The target was a bacterial MaoC-like domain-containing protein.

Target sequence: MASSLDAPKAVGFTDTLYFEDVPLQSVFTSSGRTITEADVTTFAGLSGDYNMLHVDEEFASQTPFGGRIAHGLLILSIASGLTTRLPVLTALQPSLLGMTSVSCSWPAPTKIGDTIRVDLTFESAKLTRSGSRGIVTERRVALNQAGAVVLDSQWELLVARRPENRP

Starting antibody Fv, with heavy and light chains each numbered sequentially: VH: QVQLQQSGPEVVKPGASVKMSCKASGYTFTDELMHWVRQKPGQGLDWIGYILPKTGNTDYDEKFKGKATLTSDTSTSTAYMELSSLRSEDTAVYYCARPDSKGILYSGFAYWGQGTLVTVSS VL: DIVMTQSPDSLAVSLGERVTMNCKSSQSLRLGDNLPDVLAWYQQKPGQSPKLLIYWGSTRASGVPDRFSGSGSGTDFTLTISSVQAEDVAVYYCQQELDDITFGGGTKLEIK

Modelled complex:
Amino acid sequence: MASSLDAPKAVGFTDTLYFEDVPLQSVFTSSGRTITEADVTTFAGLSGDYNMLHVDEEFASQTPFGGRIAHGLLILSIASGLTTRLPVLTALQPSLLGMTSVSCSWPAPTKIGDTIRVDLTFESAKLTRSGSRGIVTERRVALNQAGAVVLDSQWELLVARRPENRP
Amino acid sequence: QVQLQQSGPEVVKPGASVKMSCKASGYTFTDELMHWVRQKPGQGLDWIGYILPKTGNTDYDEKFKGKATLTSDTSTSTAYMELSSLRSEDTAVYYCARPDSKGILYSGFAYWGQGTLVTVSS
Amino acid sequence: DIVMTQSPDSLAVSLGERVTMNCKSSQSLRLGDNLPDVLAWYQQKPGQSPKLLIYWGSTRASGVPDRFSGSGSGTDFTLTISSVQAEDVAVYYCQQELDDITFGGGTKLEIK
Repeated sequence: MASSLDAPKAVGFTDTLYFEDVPLQSVFTSSGRTITEADVTTFAGLSGDYNMLHVDEEFASQTPFGGRIAHGLLILSIASGLTTRLPVLTALQPSLLGMTSVSCSWPAPTKIGDTIRVDLTFESAKLTRSGSRGIVTERRVALNQAGAVVLDSQWELLVARRPENRP
Repeated sequence: QVQLQQSGPEVVKPGASVKMSCKASGYTFTDELMHWVRQKPGQGLDWIGYILPKTGNTDYDEKFKGKATLTSDTSTSTAYMELSSLRSEDTAVYYCARPDSKGILYSGFAYWGQGTLVTVSS
Repeated sequence: DIVMTQSPDSLAVSLGERVTMNCKSSQSLRLGDNLPDVLAWYQQKPGQSPKLLIYWGSTRASGVPDRFSGSGSGTDFTLTISSVQAEDVAVYYCQQELDDITFGGGTKLEIK
């Protein structure tokens, strides 16, 4: 049995992860997702971003990109979805208070037909000074089929401490 | 019902130390933060710090580091605060206080002790 | 430290009047999008411990009469008493919990 990390045994309804349980330094890798023309067309329609780089192959083929590219924000959105299905984040979801910030860059473009997958690492976890809640920083890196980084992002999340039942 | 019962008033001289208590009932003591708050006569509220009894973890407001020491005894469900090197300006009422959980979030301080008056007189 | 500034320092009003008092923080108390402001209001009657009135900026604590309401967001918050009663004579404090905890200086409410 081998992988960079095995997911915990199937996380059931009772295996919620809280701030104290965050597995620092572990790497979790998503399934792959092929970026299709339908994805790009749908996102252009949803967002209203019809920049010629995304929708006009004749124009885009004459740029250094050599053809249409996906919206950076589409890749960020798809990376979020790929990581949401990771068992570690499913288990963390009931304790997730919210996302406070995302910062990111797109070192390489994503073309229609590319397949991406995301590596998620929990980089740090720190309590607020009042001790009421935790701040967790994740790094999410999307790589294409050639191993190029198409998204490098940091996500700051508020995560609840383990609640205790009253007697 | 959640109850926080504090120790009685103290009259001490400058330079002394005092240790006061906050006995908790009506909830699982080890799993909840216990905060301490100072109120000088006729003045507002100052946060001192907290203890988590389960782990002994503490944190303090900067102006109370070296002045206040927070401890607890899980066997008696009691939190303690020791104040050292007392001066006349340390005369105040000292409260223990606890937030209430609302699912996975906390409210403000829903539960307060009755306060312990510490009087430092020369 | 986040500085919490309350105004006015004191009020004297007649029974039944509407009262507002203000609390301003030196930085935003919003935890994030779709998350509450970490701002609470307390009432302290003479000789008593503080009592939680409002948390998360506008959520009324259990057992607090409907005449008390909190409003505002970010850096500017207001506590309103819609019709002041004799038992409302107290000092009112705001409190933030973004990272550490600080309180405002208080607003004293008196009845004329």

All structures and binding outcomes here are computed predictions, with no experiment behind them.

The first variant combined heavy D100L and Y106L with light L35F. Heavy Asp100 had no steady partner, heavy Tyr106 rested on target Ser132, and light Leu35 lay against target Leu97. With these substitutions applied, predicted binding was reduced, and the starting design remained the reference. The variant could not be placed reliably on the target, so no contacts were available to explain the loss.

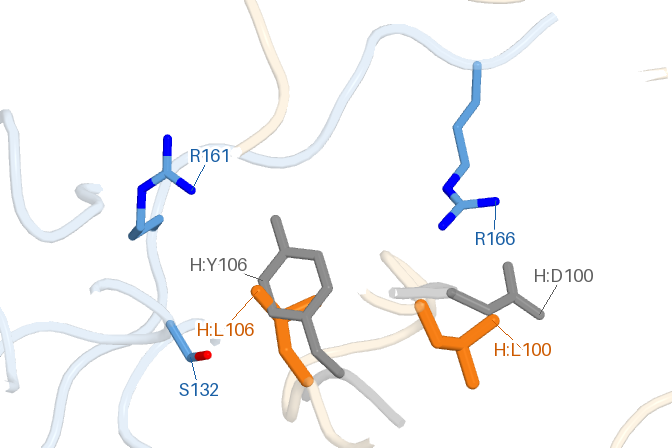
Heavy Y106L and D100L near target Ser132, Arg161 and Arg166, with old side chains in gray, new ones in orange and target residues in blue. In every panel, a dashed line is a polar contact in that particular model; the discussion ignores those that don't recur across predictions.

Heavy S101T was paired with light G32L. Heavy Ser101 only grazed target Arg166, and light Gly32 made no lasting contact. When both were introduced, we saw tighter predicted binding, and this variant became the reference. Light Leu32, in CDR-L1, settled against target Gly98, Thr100 and Leu158. Heavy Thr101 found no steady partner, though heavy Arg98 gained a salt bridge to target Glu164. Leucine probably helped by covering strand surface that glycine could not reach.

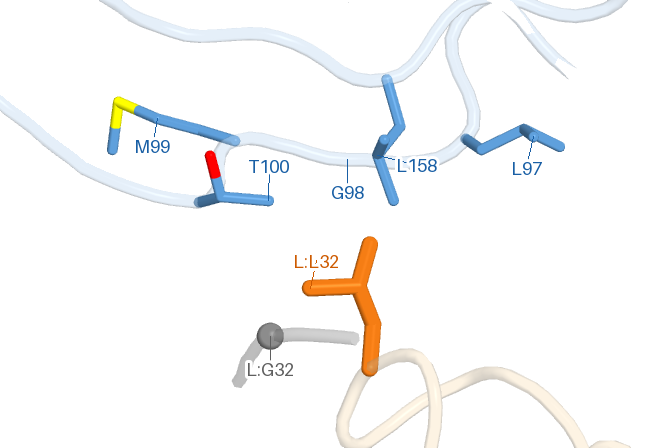
Light G32L beside target Leu97 through Thr100 and Leu158.

Next came heavy P99I and Y106G in CDR-H3, with light E97D in CDR-L3. Heavy Pro99 had no stable contact, and heavy Tyr106 leaned on target Ser132. Light Glu97 touched target Ser130 and hydrogen-bonded to Ser132 and, through backbone, Arg133. With these included, the binder was predicted to outbind the reference, which it replaced. The pose shifted: heavy Ile99 met target Gly131 and Ser132, and heavy Gly106 formed a backbone-to-backbone hydrogen bond with that serine. Light Asp97 hydrogen-bonded to both target serines and added a salt bridge to Arg133. Shorter side chains at heavy 106 and light 97 may have let this target loop nestle closer, though no substitution was tested alone.

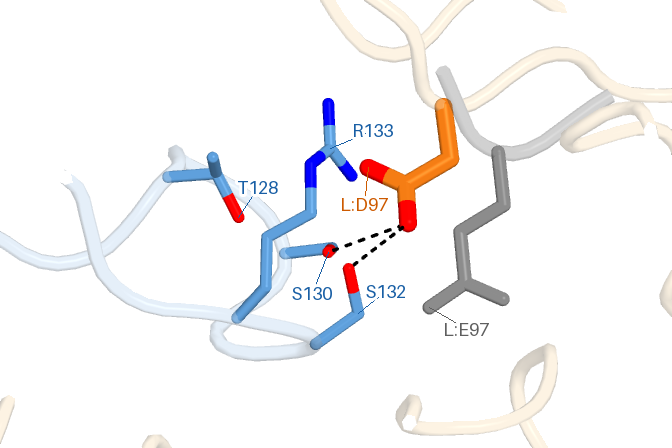
Light E97D with target Thr128, Ser130, Ser132 and Arg133.

Heavy Y50W and light L31I changed residues that lay against target Arg129 and Arg133, respectively. Set against the reference, this variant was predicted to bind about the same, and it was not kept. Heavy Trp50 spread over target Leu127, Ser130 and Gly131 and hydrogen-bonded to the loop's backbone, while light Ile31 preserved the arginine contact. Losses elsewhere, including the bond from heavy His35 to the target Ser130 backbone, may have offset the larger ring's gains.

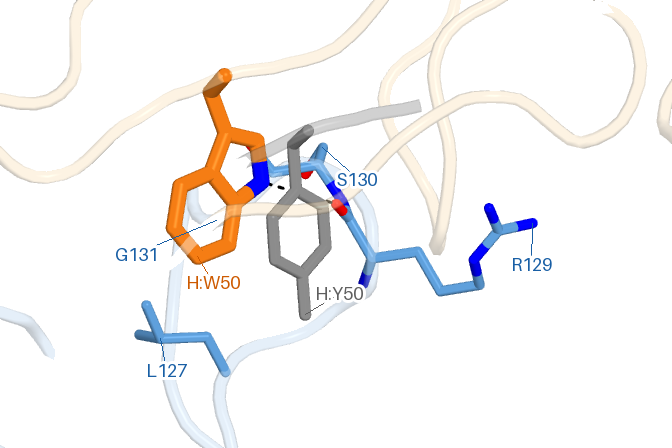
Heavy Y50W with target Leu127, Arg129, Ser130 and Gly131.

Heavy Y27F and light L31S followed. Heavy Tyr27 just reached target Glu164, while light Leu31 supported target Arg133. Taking on this pair brought a predicted loss of binding, so the reference stood. Heavy Phe27 stayed peripheral, light Ser31 only brushed the target, and heavy Leu105 lost its hold on target Ser132 and Arg133. Since isoleucine had kept the contact, light 31 likely needed nonpolar bulk against the arginine's aliphatic stem.

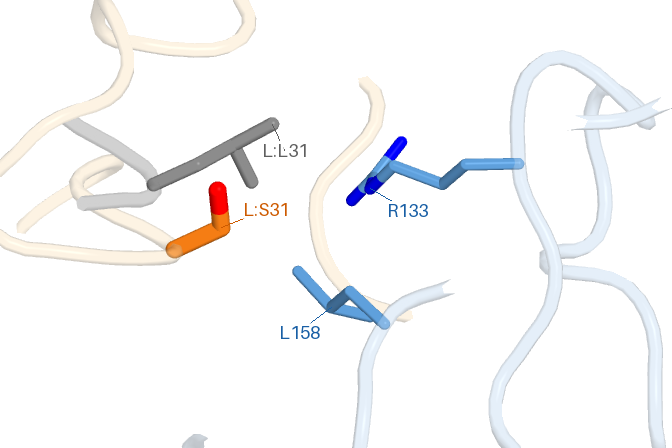
Light L31S near target Arg133 and Leu158.

Heavy I104G and light L35Y altered two residues that both touched target Leu97. With them applied, modelled binding was reduced, and both were dropped. Light Tyr35 still reached that leucine, but heavy Gly104 merely skimmed target Ala160 and Arg161. Heavy Leu105 traded target Ser132 and Arg133 for Leu97. Removing the side chain at heavy 104 plausibly left this part of CDR-H3 less well anchored.

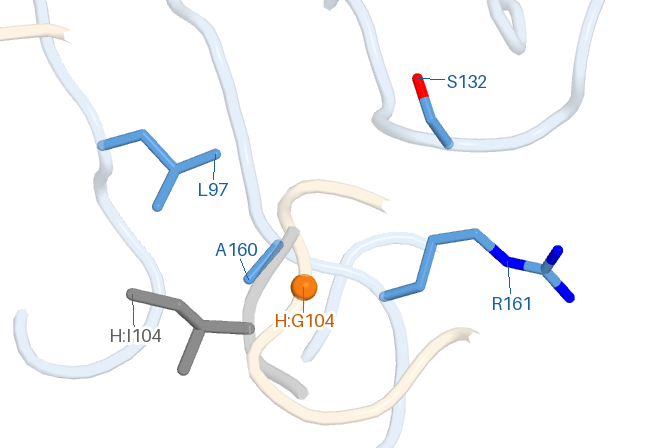
Heavy I104G near target Leu97, Ser132, Ala160 and Arg161.

Another variant carried heavy E32Q and I104R. Heavy Glu32 formed a salt bridge with target Arg161 but sat near the like-charged Glu164, and heavy Ile104 lay on target Leu97. Introducing the pair gave tighter predicted binding and a new reference. Heavy Arg104 kept the leucine contact and added hydrogen bonds to the backbone of target Pro94 and Leu96. Heavy Gln32 made only slight contact, and heavy Asp100 gained a salt bridge to target Arg166. Arginine probably suited the site because its stem could cover leucine while its tip reached backbone carbonyls. Relief of the acidic repulsion may also have contributed.

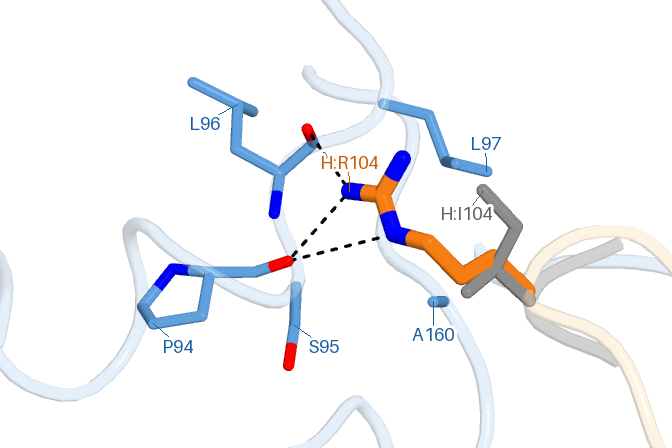
Heavy I104R with target Pro94 through Leu97 and Ala160.

Heavy K102S was combined with light D99G. Heavy Lys102 lay against the like-charged target Arg166 and hydrogen-bonded to the Pro167 backbone, while light Asp99 scarcely met target Arg129. With both included, the binder was predicted to track the reference closely, and neither was retained. Heavy Ser102 still touched target Arg166, and light Gly99 remained marginal. Losing a hydrogen bond and shedding a repulsion may have roughly cancelled.

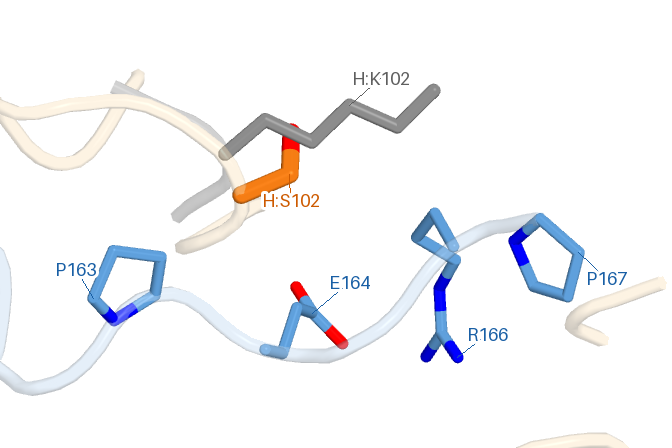
Heavy K102S with target Pro163, Glu164, Arg166 and Pro167.

Heavy R104L came with light L32Y. Heavy Arg104 held target Pro94, Leu96 and Leu97, and light Leu32 covered target Gly98 and Thr100. Compared with the reference, the variant was predicted to bind more weakly and was set aside. Heavy Leu104 touched target Ala160 instead, light Tyr32 met target Gly98 and Met99, and the salt bridge from heavy Asp100 to target Arg166 disappeared. Leucine's inability to make arginine's hydrogen bonds was a likely cause, though the tyrosine could have shared responsibility.

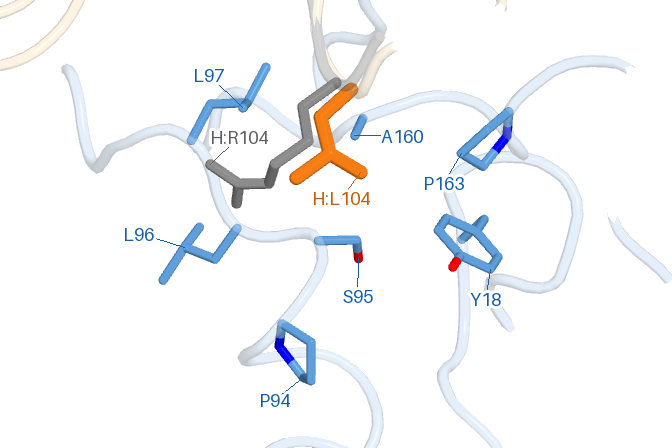
Heavy R104L near target Pro94 through Leu97, Ala160 and Pro163.

Heavy L52Y was tried with light D99G. Heavy Leu52 had no consistent contact, and light Asp99 was at the fringe of target Arg129. Adopting these produced essentially no change in predicted binding, leaving the reference in place. Heavy Tyr52 only grazed target Leu127 and Arg161, and light Gly99 again contributed little. Both positions seemed too peripheral for these substitutions to matter.

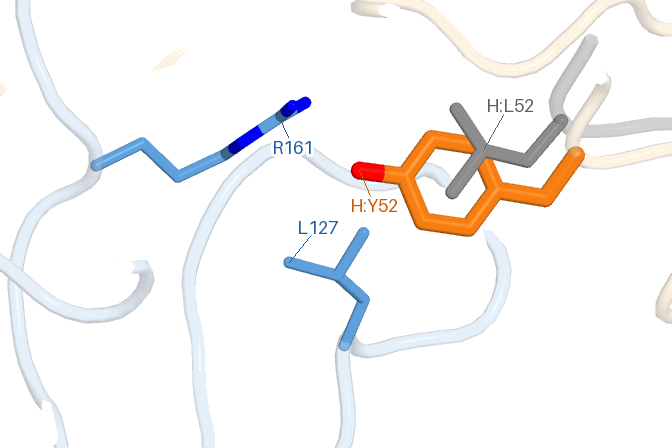
Heavy L52Y near target Leu127 and Arg161.

Heavy L33A, D100E and R104I were made together. Heavy Leu33 rested on target Gly131, heavy Asp100 paired with target Arg166 near Glu164, and heavy Arg104 gripped target Pro94, Leu96 and Leu97. With all three applied, predicted binding was greatly reduced, and the variant was discarded. No dependable pose emerged. Isoleucine at heavy 104 had been workable earlier, so that reversion alone seemed unlikely to explain so large a fall.

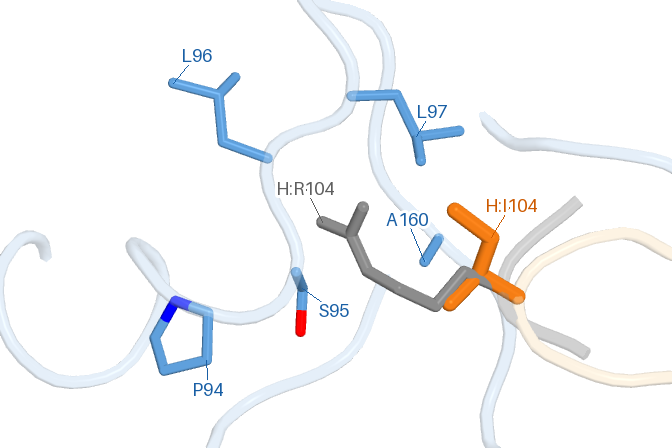
Heavy R104I near target Pro94 through Leu97 and Ala160.

Heavy Y50F and G106S changed the tyrosine against target Arg129 and the glycine bonded to the target Ser132 backbone. When they were introduced, modelled binding was looser, and the reference was kept. Heavy Phe50 maintained its contact, and heavy Ser106 touched target Ser132 and hydrogen-bonded to its backbone, but the backbone-to-backbone bond was gone. Even a small side chain may have disturbed this close fit, although the missing tyrosine hydroxyl could not be ruled out.

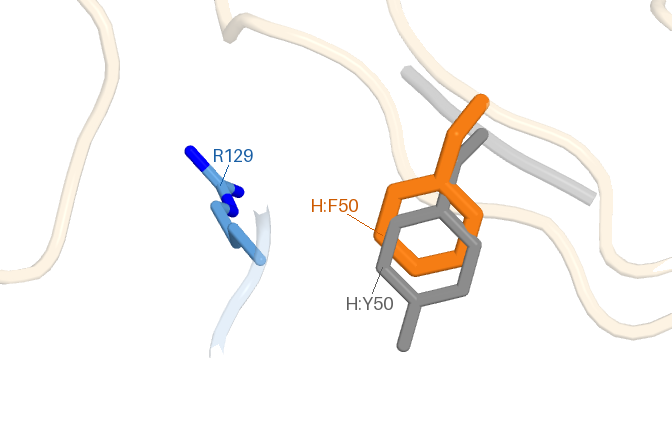
Heavy Y50F beside target Arg129.

Heavy T101D and G106L were joined by light L35V. Heavy Thr101 by then hydrogen-bonded to target Glu164, including backbone to backbone. Heavy Gly106 bonded to target Ser132, and light Leu35 touched target Leu97. With these included, the binder was predicted to fall far short of the reference and was not carried forward. The model found no convincing placement. An aspartate facing glutamate and a leucine crowding the loop were plausible but unproven causes.

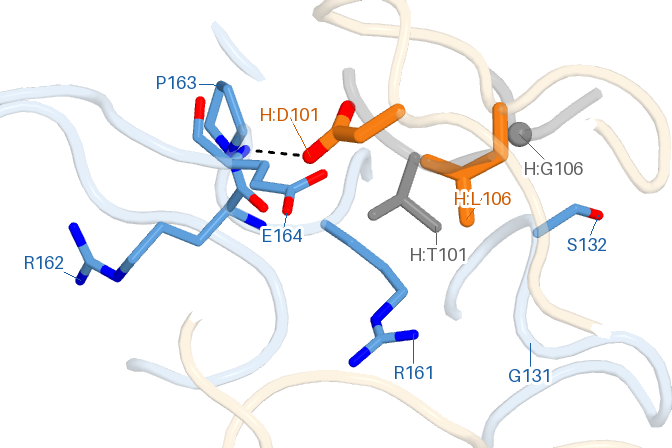
Heavy T101D and G106L near target Gly131, Ser132 and Arg161 through Glu164.

Heavy Y50L was paired with heavy R98S. Heavy Tyr50 lay along target Arg129, and heavy Arg98 formed a salt bridge with target Glu164 close to Arg166. Against the reference, this variant was predicted to bind far more weakly, and it was dropped. Heavy Leu50 kept its contact, but heavy Ser98 had none. Heavy Asp100 lost its bridge to target Arg166, and heavy Thr101 lost a bond to target Glu164. New hydrogen bonds to that glutamate from heavy Thr28 and Gln32 evidently did not compensate, suggesting that heavy Arg98 had organized this charged network.

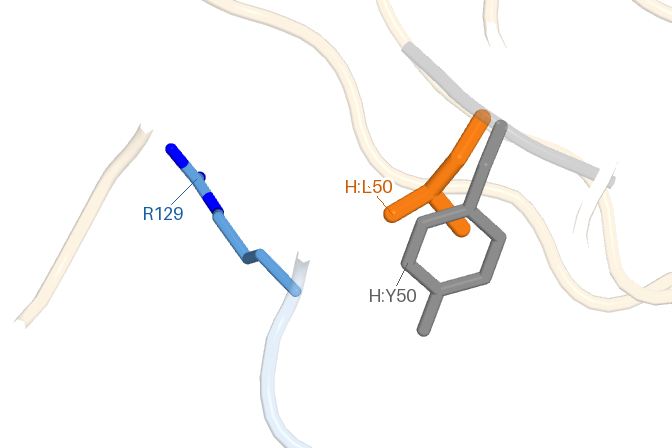
Heavy Y50L beside target Arg129.

Light L35Y, D97S and L98W were combined. Light Leu35 touched target Leu97, light Asp97 bound target Ser130, Ser132 and Arg133, and light Leu98 made a backbone hydrogen bond with that arginine. Taking these on caused a large predicted loss of binding, and the reference was unchanged. No trustworthy pose was obtained. Serine could not have supplied the aspartate's salt bridge, but either new aromatic residue might also have interfered.

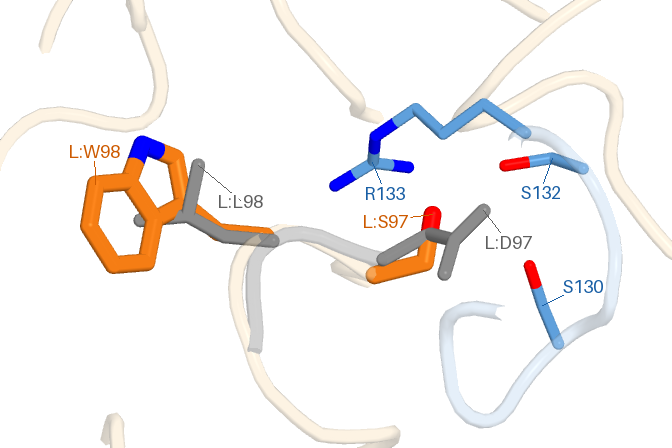
Light D97S and L98W, overlaid on the reference pose, with target Ser130, Ser132 and Arg133.

The best design carried heavy E32Q, P99I, S101T, I104R and Y106G, plus light G32L and E97D. It was predicted to bind far better than the start, with moderate confidence in its interface.

Final sequence: VH: QVQLQQSGPEVVKPGASVKMSCKASGYTFTDQLMHWVRQKPGQGLDWIGYILPKTGNTDYDEKFKGKATLTSDTSTSTAYMELSSLRSEDTAVYYCARIDTKGRLGSGFAYWGQGTLVTVSS VL: DIVMTQSPDSLAVSLGERVTMNCKSSQSLRLLDNLPDVLAWYQQKPGQSPKLLIYWGSTRASGVPDRFSGSGSGTDFTLTISSVQAEDVAVYYCQQDLDDITFGGGTKLEIK

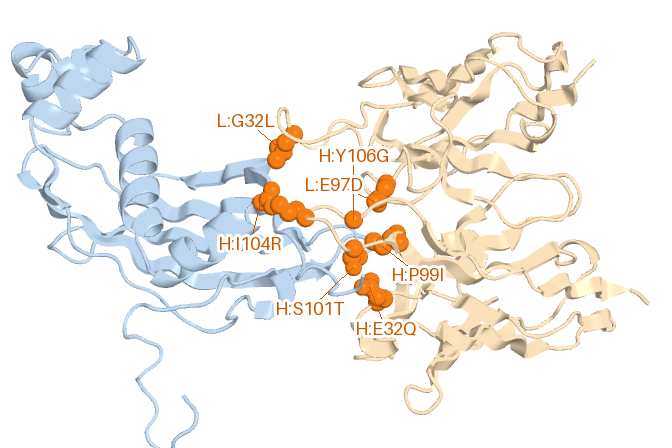
The final complex, with the target in pale blue, the binder in pale orange and side chains that differ from the start as orange spheres.

Overall, the predictions favored a close fit around the target loop from Arg129 to Arg133: isoleucine at heavy 99, glycine at heavy 106, aspartate at light 97, tyrosine or tryptophan at heavy 50, and leucine or isoleucine at light 31. On the target strand from Leu97 to Thr100, they favored leucines at light 32 and 35, with arginine at heavy 104 reaching the adjacent backbone. Target Glu164 and Arg166 were best met by complementary charges at heavy Arg98 and Asp100, supported by heavy Thr101. Heavy 52, heavy 102 and light 99 tolerated the substitutions tried.

The predictions argued against adding a side chain back at heavy 106, replacing the arginines at heavy 98 and 104, removing the acid at light 97, shrinking light 31 or changing light 35. Each of these was tested alongside other substitutions, so its individual cost remained an inference.